The binder covers a largely helical surface of replication initiator protein A from Bacillota, where aromatic and other nonpolar side chains lie among polar and acidic ones.

Target, possibly one domain of the protein: MQNKEYEGNFYKLYLFLFYDEDFSNLSVNAKLMYTLLSDKNDLSKQTAEQGNTQFFDEKNRLYSIYSNKDLATDLKINIKSVPRIKKQLKEKGLLVEERQGLGLPNRIYPKQPYTDGFIYKYDTSKWFLLPKNIFAYKYYNELDNQAKIFYSILYNTFRYSEKKDNI

Starting binder, 68 residues in three helices: DDEDIIDALIEAVRRLIKAIIKARREGKDSDELTAEFLASLARLLLQILRKSDNFEEFIKKFAKENSQ

Folding the sequences together gives this model.
Amino acid sequence: MQNKEYEGNFYKLYLFLFYDEDFSNLSVNAKLMYTLLSDKNDLSKQTAEQGNTQFFDEKNRLYSIYSNKDLATDLKINIKSVPRIKKQLKEKGLLVEERQGLGLPNRIYPKQPYTDGFIYKYDTSKWFLLPKNIFAYKYYNELDNQAKIFYSILYNTFRYSEKKDNI
Amino acid sequence: DDEDIIDALIEAVRRLIKAIIKARREGKDSDELTAEFLASLARLLLQILRKSDNFEEFIKKFAKENSQ
């Protein structure tokens, strides 16, 4: 059975966040924030692919909008923690954020790691799938954020094994 | 040593996942029961690995072996 709604409905929990020593010591909430920010950027990309260029800045860079209030709600963290966690991502080169002035939302530019002139050591196109619709199961909603990472890894392993029929 | 414990946990997780898949093929399990079990397993792993500070090592090794 094919379900198009299910096929577009995952966050990407990138493997480099765990493999690369430069990023492995990021907090759990920082890794999850990056995951959410990257997903919003993918939505902006989909909007552009449909012919709508509203999320391109004056230098033709793709950006997204994600308020601190929405991030705090989605991560289930105190809103006062959001700037501190963004600072972690900015210090690691995974996030650029540009102020636009009073009354205008900040522009969010999530970044993937790279090395000057060299291919980055880890494959940035690999991730664990974190299903967006799993919230319908009550036990997922009760997991703290660290346990959600474990759940995502277990779910990805389960899904892969079930599809392969190779247990 | 810690590597042996991590390897044993990885193998135990694989066996438990196989058991879930077998139960679903036999019609004995549902999506809700699978989610409940995976969430409980995630909580148990967290308790074990947090106590020994092996969270990141477990994830790195488990992801390497299962993300190909």
């Amino acid at each position: 059975m094919q379900n198009k709604e299910y096929e577009g409905n995952f966050y990407k929990l990138y493997l480099f966040l765990f493999y690369d020593e430069d990023f492995s010591n990021l907090s759990v909430n920082a890794k999850l924030m990056y995951t959410l920010l990257s997903d919003k950027n993918d939505l902006s990309k989909q909007t552009a692919e449909q012919g709508n260029t509203q999320f391109f800045d004056e230098k033709n860079r793709l950006y997204s909008i994600y308020s601190n209030k929405d991030l705090a709600t989605d991560l289930k963290i105190n809103i006062k923690s959001v700037p501190r966690i963004k600072k972690q991502l900015k210090e690691k080169g995974l996030l650029v954020e540009e102020r636009q002035g009073l009354g205008l939302p900040n522009r969010i530019y999530p970044k993937q790691p790279y090395t000057d002139g060299f291919i980055y050591k880890y494959d940035t196109s690999k991730w664990f799938l974190l299903p967006k619709n799993i919230f319908a199961y009550k036990y997922y909603n009760e997991l703290d954020n660290q346990a959600k990472i474990f759940y995502s890894i277990l779910y990805n392993t389960f899904r892969y094994s079930e599809k392969k029929d190779n247990i | 040593d810690d590597e042996d414990i991590i390897d044993a946990l990885i193998e135990a997780v694989r066996r438990l996942i196989k058991a879930i898949i077998k139960a679903r093929r036999e019609g004995k399990d549902s999506d809700e029961l699978t989610a409940e079990f995976l969430a409980s397993l995630a909580r148990l792993l967290l308790q074990i690995l947090r106590k020994s500070d092996n969270f990141e090592e477990f994830i790195k090794k488990f992801a390497k072996e299962n993300s190909q």

Nothing here is measured in a lab: structures are predicted, and each effect is called from a computed interface score. Mutations are always in the binder, and each trial builds on the best design so far and is compared with it.

Q: What do A39S and L46M, both in helix 2, do?

A: The score is essentially unchanged, so neither is kept. S39 retains alanine's contact with target Y151 but loses Y139. M46 adds target D144 to leucine's partners, Q146, A147 and F150, while binder R50 loses its hydrogen bond to Q146.

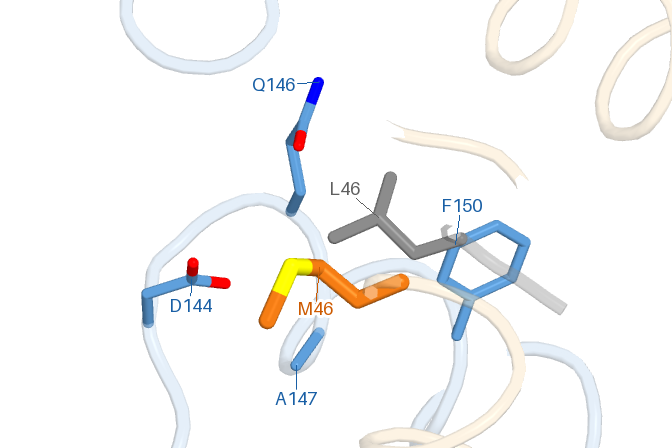
L46M beside target D144, Q146, A147 and F150, with the old side chain gray, the new one orange and target residues blue. Here and below, any dashes link polar atoms that lie close in one sampled model; only those that persist from model to model count as bonds in the text.

Q: How does E56Q in helix 3 fare?

A: It is superior by the score and is kept. The glutamate only grazes target F18, S24 and K31, whereas glutamine hydrogen-bonds to the S24 backbone. An amide can donate a hydrogen bond and a carboxylate cannot, which plausibly explains the gain.

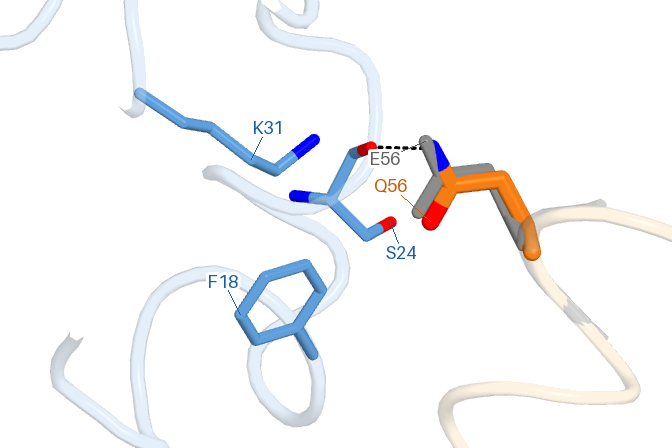
E56Q with target F18, S24 and K31.

Q: What follows from D31F and A39G in helix 2?

A: The pair is far inferior by the score and is dropped. No reliable pose emerges. D31 has no lasting target contact, while A39 rests against target Y140 and Y151. Glycine removes that methyl group and may loosen the helix, but either mutation could be responsible.

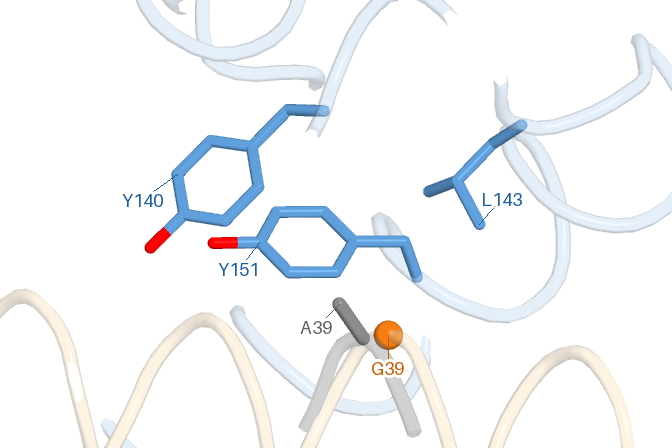
A39G with target Y140, L143 and Y151.

Q: What about I17D and R24M in helix 1, with E36I in helix 2?

A: By the score this variant is far inferior, and it is discarded. The model cannot place it confidently. Beforehand, I17 lies against target T157 and F158, R24 touches F158 and forms a salt bridge with E162, and E36 skims Y139 and Y140. Burying a charge and removing a salt bridge could each be costly.

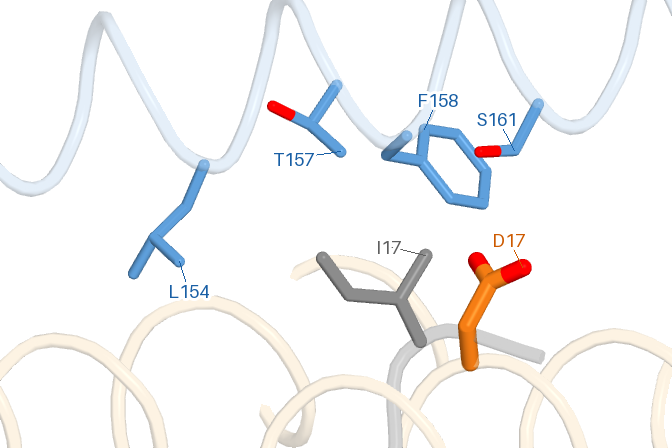
I17D, overlaid on the earlier design's pose, with target L154, T157, F158 and S161.

Q: How do F55W and A63I in helix 3 compare?

A: Together they are superior by the score, and both carry forward. W55 keeps phenylalanine's contacts with target V28, Q146 and F150 but loses I149. I63 gives up a backbone hydrogen bond to target Y19, still touches Y19 and F128, and adds F18. Isoleucine may fill this aromatic patch better, though the trial cannot apportion credit.

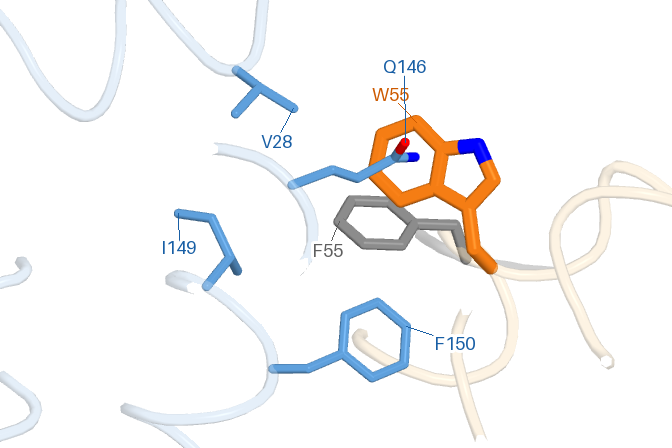
F55W with target V28, Q146, I149 and F150.

Q: What happens with I21N in helix 1 and F58Y in helix 3?

A: The result is far inferior by the score, so both are left behind. Its pose is uncertain. In the parent, I21 sits against target F158, S161 and E162, and F58 against F150. Each mutation brings a polar group to a nonpolar contact, and either might be unwelcome.

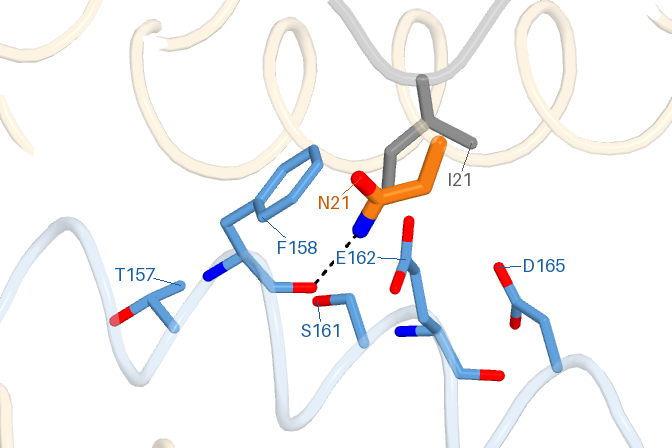
I21N with target T157, F158, S161, E162 and D165.

Q: And I21V alone?

A: The score is about level, and isoleucine stays. Valine reaches the same target residues, F158, S161 and E162, so a slightly smaller nonpolar side chain seems sufficient here.

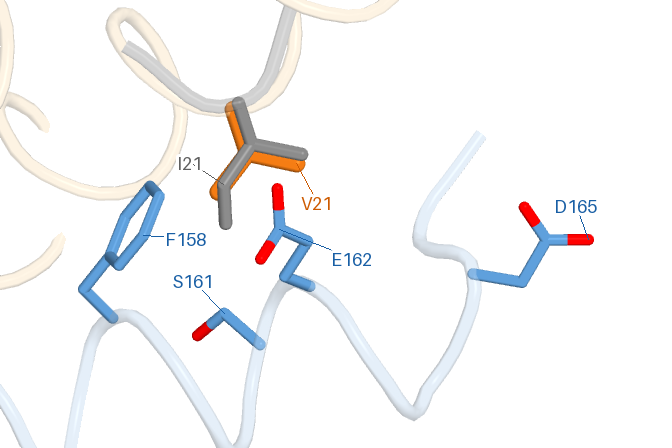
I21V with target F158, S161, E162 and D165.

Q: What does L46S in helix 2 do?

A: This trial is superior by the score and becomes the best design so far. Leucine leans on target Q146 and A147; serine touches A147 and F150 and hydrogen-bonds to D144. The hydroxyl probably suits that acidic neighbor, offering a bond that neither leucine nor methionine can make.

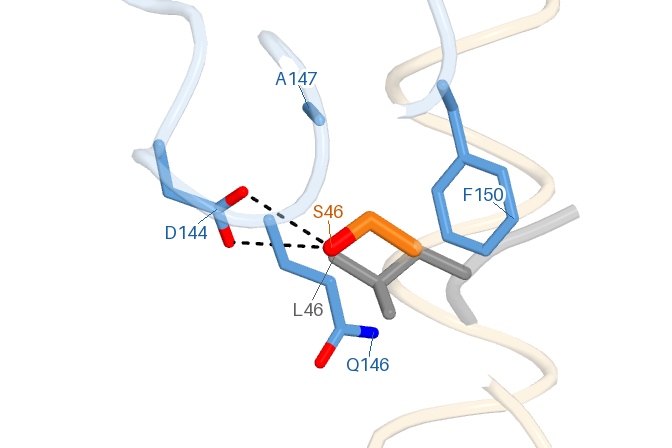
L46S with target D144, Q146, A147 and F150.

Q: How does I17V in helix 1 fare?

A: Valine is inferior by the score and is not adopted. It keeps target F158 but no longer reaches T157. Isoleucine's extra carbon, dispensable at position 21, appears to matter here.

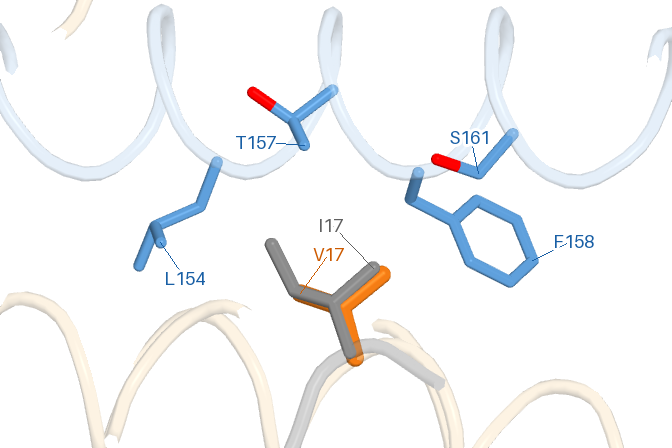
I17V with target L154, T157, F158 and S161.

Q: What comes of R24F in helix 1, with E36R and L38I in helix 2?

A: The score rates the trio inferior, and none is kept. F24 loses both the salt bridge to target E162 and the contact with F158, and binder I20 also leaves F158. Position 36 merely shifts from grazing target Y139 to Y140, while I38 adds L154 to Y151, Y155 and F158. The losses around position 24 are a likely cause, though not an isolated one.

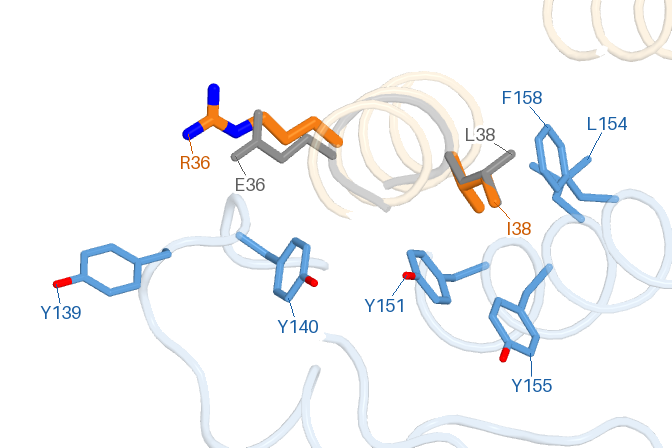
L38I and E36R with target Y139, Y140, Y151, L154, Y155 and F158.

Q: What about E32K in helix 2, with W55F and I59S in helix 3?

A: The combination is superior by the score, and all three carry forward. K32 loses glutamate's faint touch on target Y139. The restored F55 adds target I149 and F150 to V28 and Q146. S59 keeps target F18 but gives up F150 and I153, as binder I63 picks up I153 and the L49 backbone hydrogen-bonds to Q146. The helix may settle more snugly, but no single mutation can claim the gain.

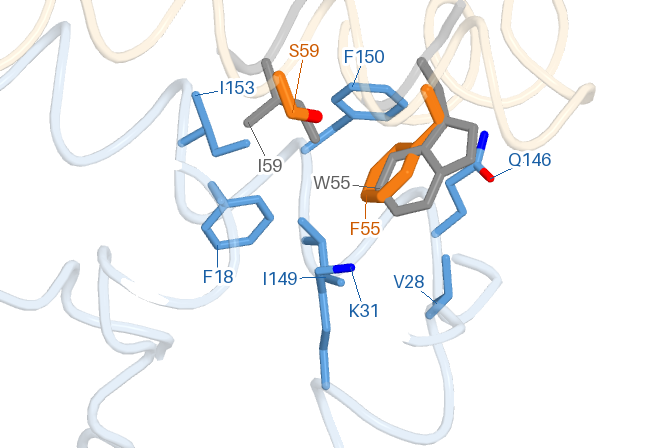
W55F and I59S with target F18, V28, K31, Q146, I149, F150 and I153.

Q: What does N66T, near the end of helix 3, change?

A: The score hardly moves, so asparagine remains. Threonine rests against target T157, which asparagine only brushes, but binder S67 loses its hydrogen bond to T157 and its contact with F128. These changes may cancel.

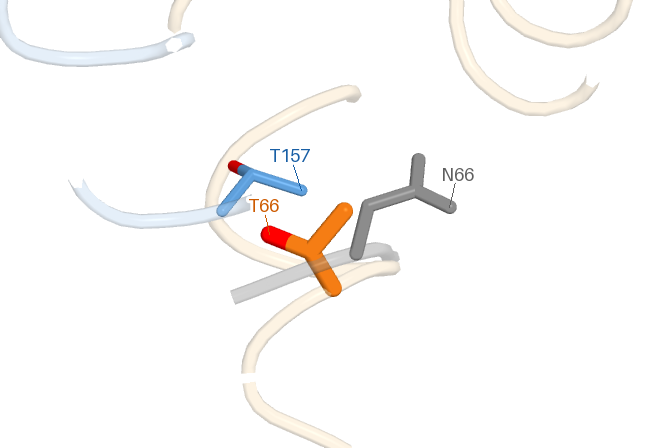
N66T with target T157.

Q: How do A35E and E36Q in helix 2 fare with K60Q in helix 3?

A: They make no real difference to the score and are set aside. Q36 gains a contact with target Y139. Position 35 still only skims target Y140 and Y151, and position 60 skims F18 and Y19, suggesting a tolerant rim.

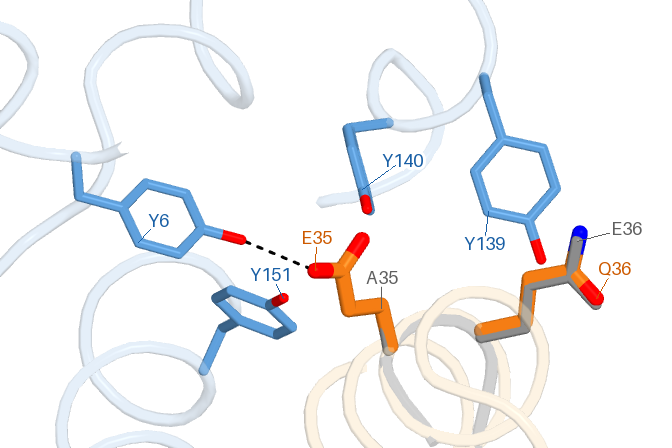
A35E and E36Q with target Y6, Y139, Y140 and Y151.

Q: What follows from L38I and A39W in helix 2, with I63L in helix 3?

A: This set is inferior by the score and is dropped. I38 again adds target L154, while W39 keeps L143 and Y151 but loses Y140. L63 gains target L15 and trades packing against Y19 for a backbone hydrogen bond, and binder S67 lets go of F128 and T157. Tryptophan may be too bulky, but the contacts identify no single cause.

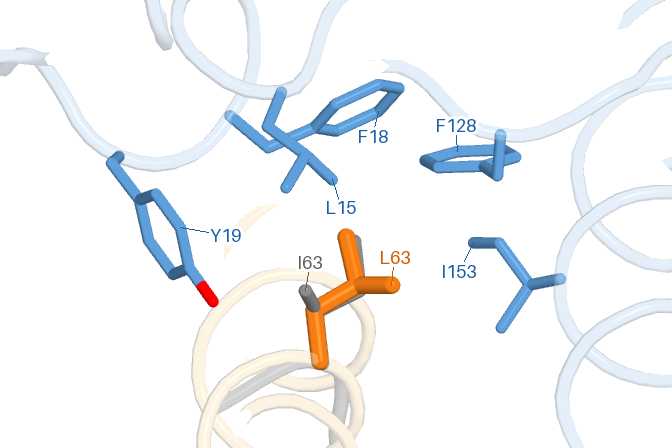
I63L with target L15, F18, Y19, F128 and I153.

Q: What does T34V in helix 2 do?

A: The score is much the same, and threonine stays. These similarly shaped side chains both touch target F158, so the hydroxyl appears unnecessary.

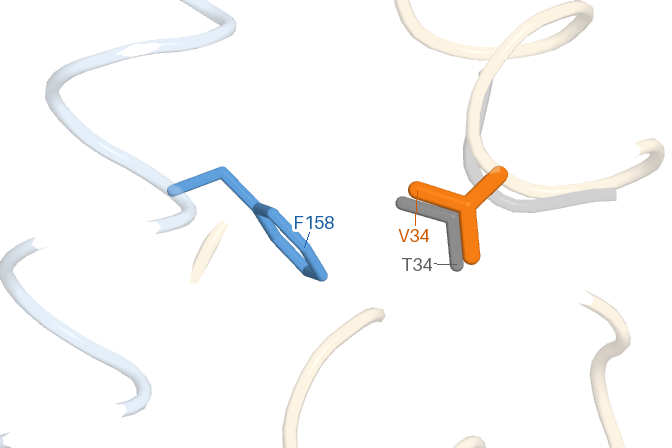
T34V with target F158.

Q: And R24K in helix 1?

A: It roughly ties by the score, so arginine remains. Lysine loses target F158 but preserves the salt bridge with E162, suggesting that the charge matters more than arginine's packing.

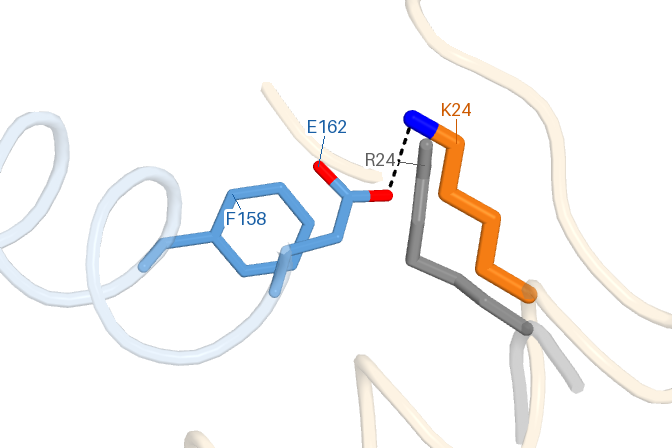
R24K with target F158 and E162.

The best design overall comes from trial 11 and carries E32K, L46S, E56Q, I59S and A63I. It is far superior to the start by the score, and its interface is confidently predicted.

Final binder: DDEDIIDALIEAVRRLIKAIIKARREGKDSDKLTAEFLASLARLLSQILRKSDNFQEFSKKFIKENSQ

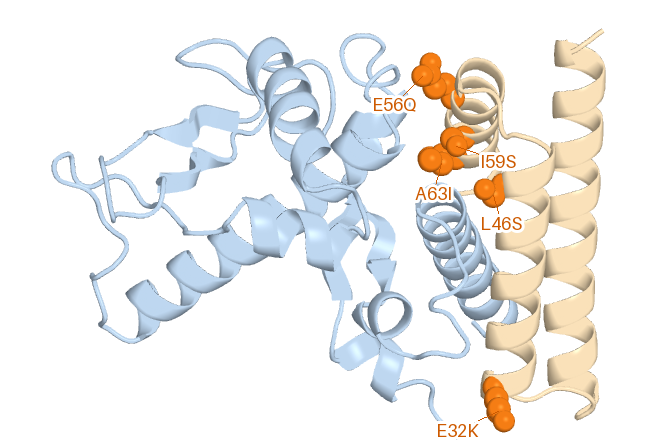
The final complex, with the target pale blue, the binder pale orange and side chains that differ from the start as orange spheres.

The predictions favor nonpolar coverage of the target helix running through F150, Y151, L154 and F158. Binder I17, I20, I21 and L38 surround F158, while A42, L45, F55 and F58 gather around F150. Position 17 prefers isoleucine to valine, whereas 21 accepts either. Alanine serves at 39 against target Y151, and isoleucine at 63 against F18, Y19 and F128.

Around this core, the predictions favor matched polar partners: a positive side chain at binder position 24 for target E162, serine at 46 for D144, and glutamine at 56 for the S24 backbone. They argue against shortening I17 and, less certainly because these mutations come in groups, against polar groups at 17, 21 or 58, an uncharged residue at 24, isoleucine at 38, and glycine or tryptophan at 39.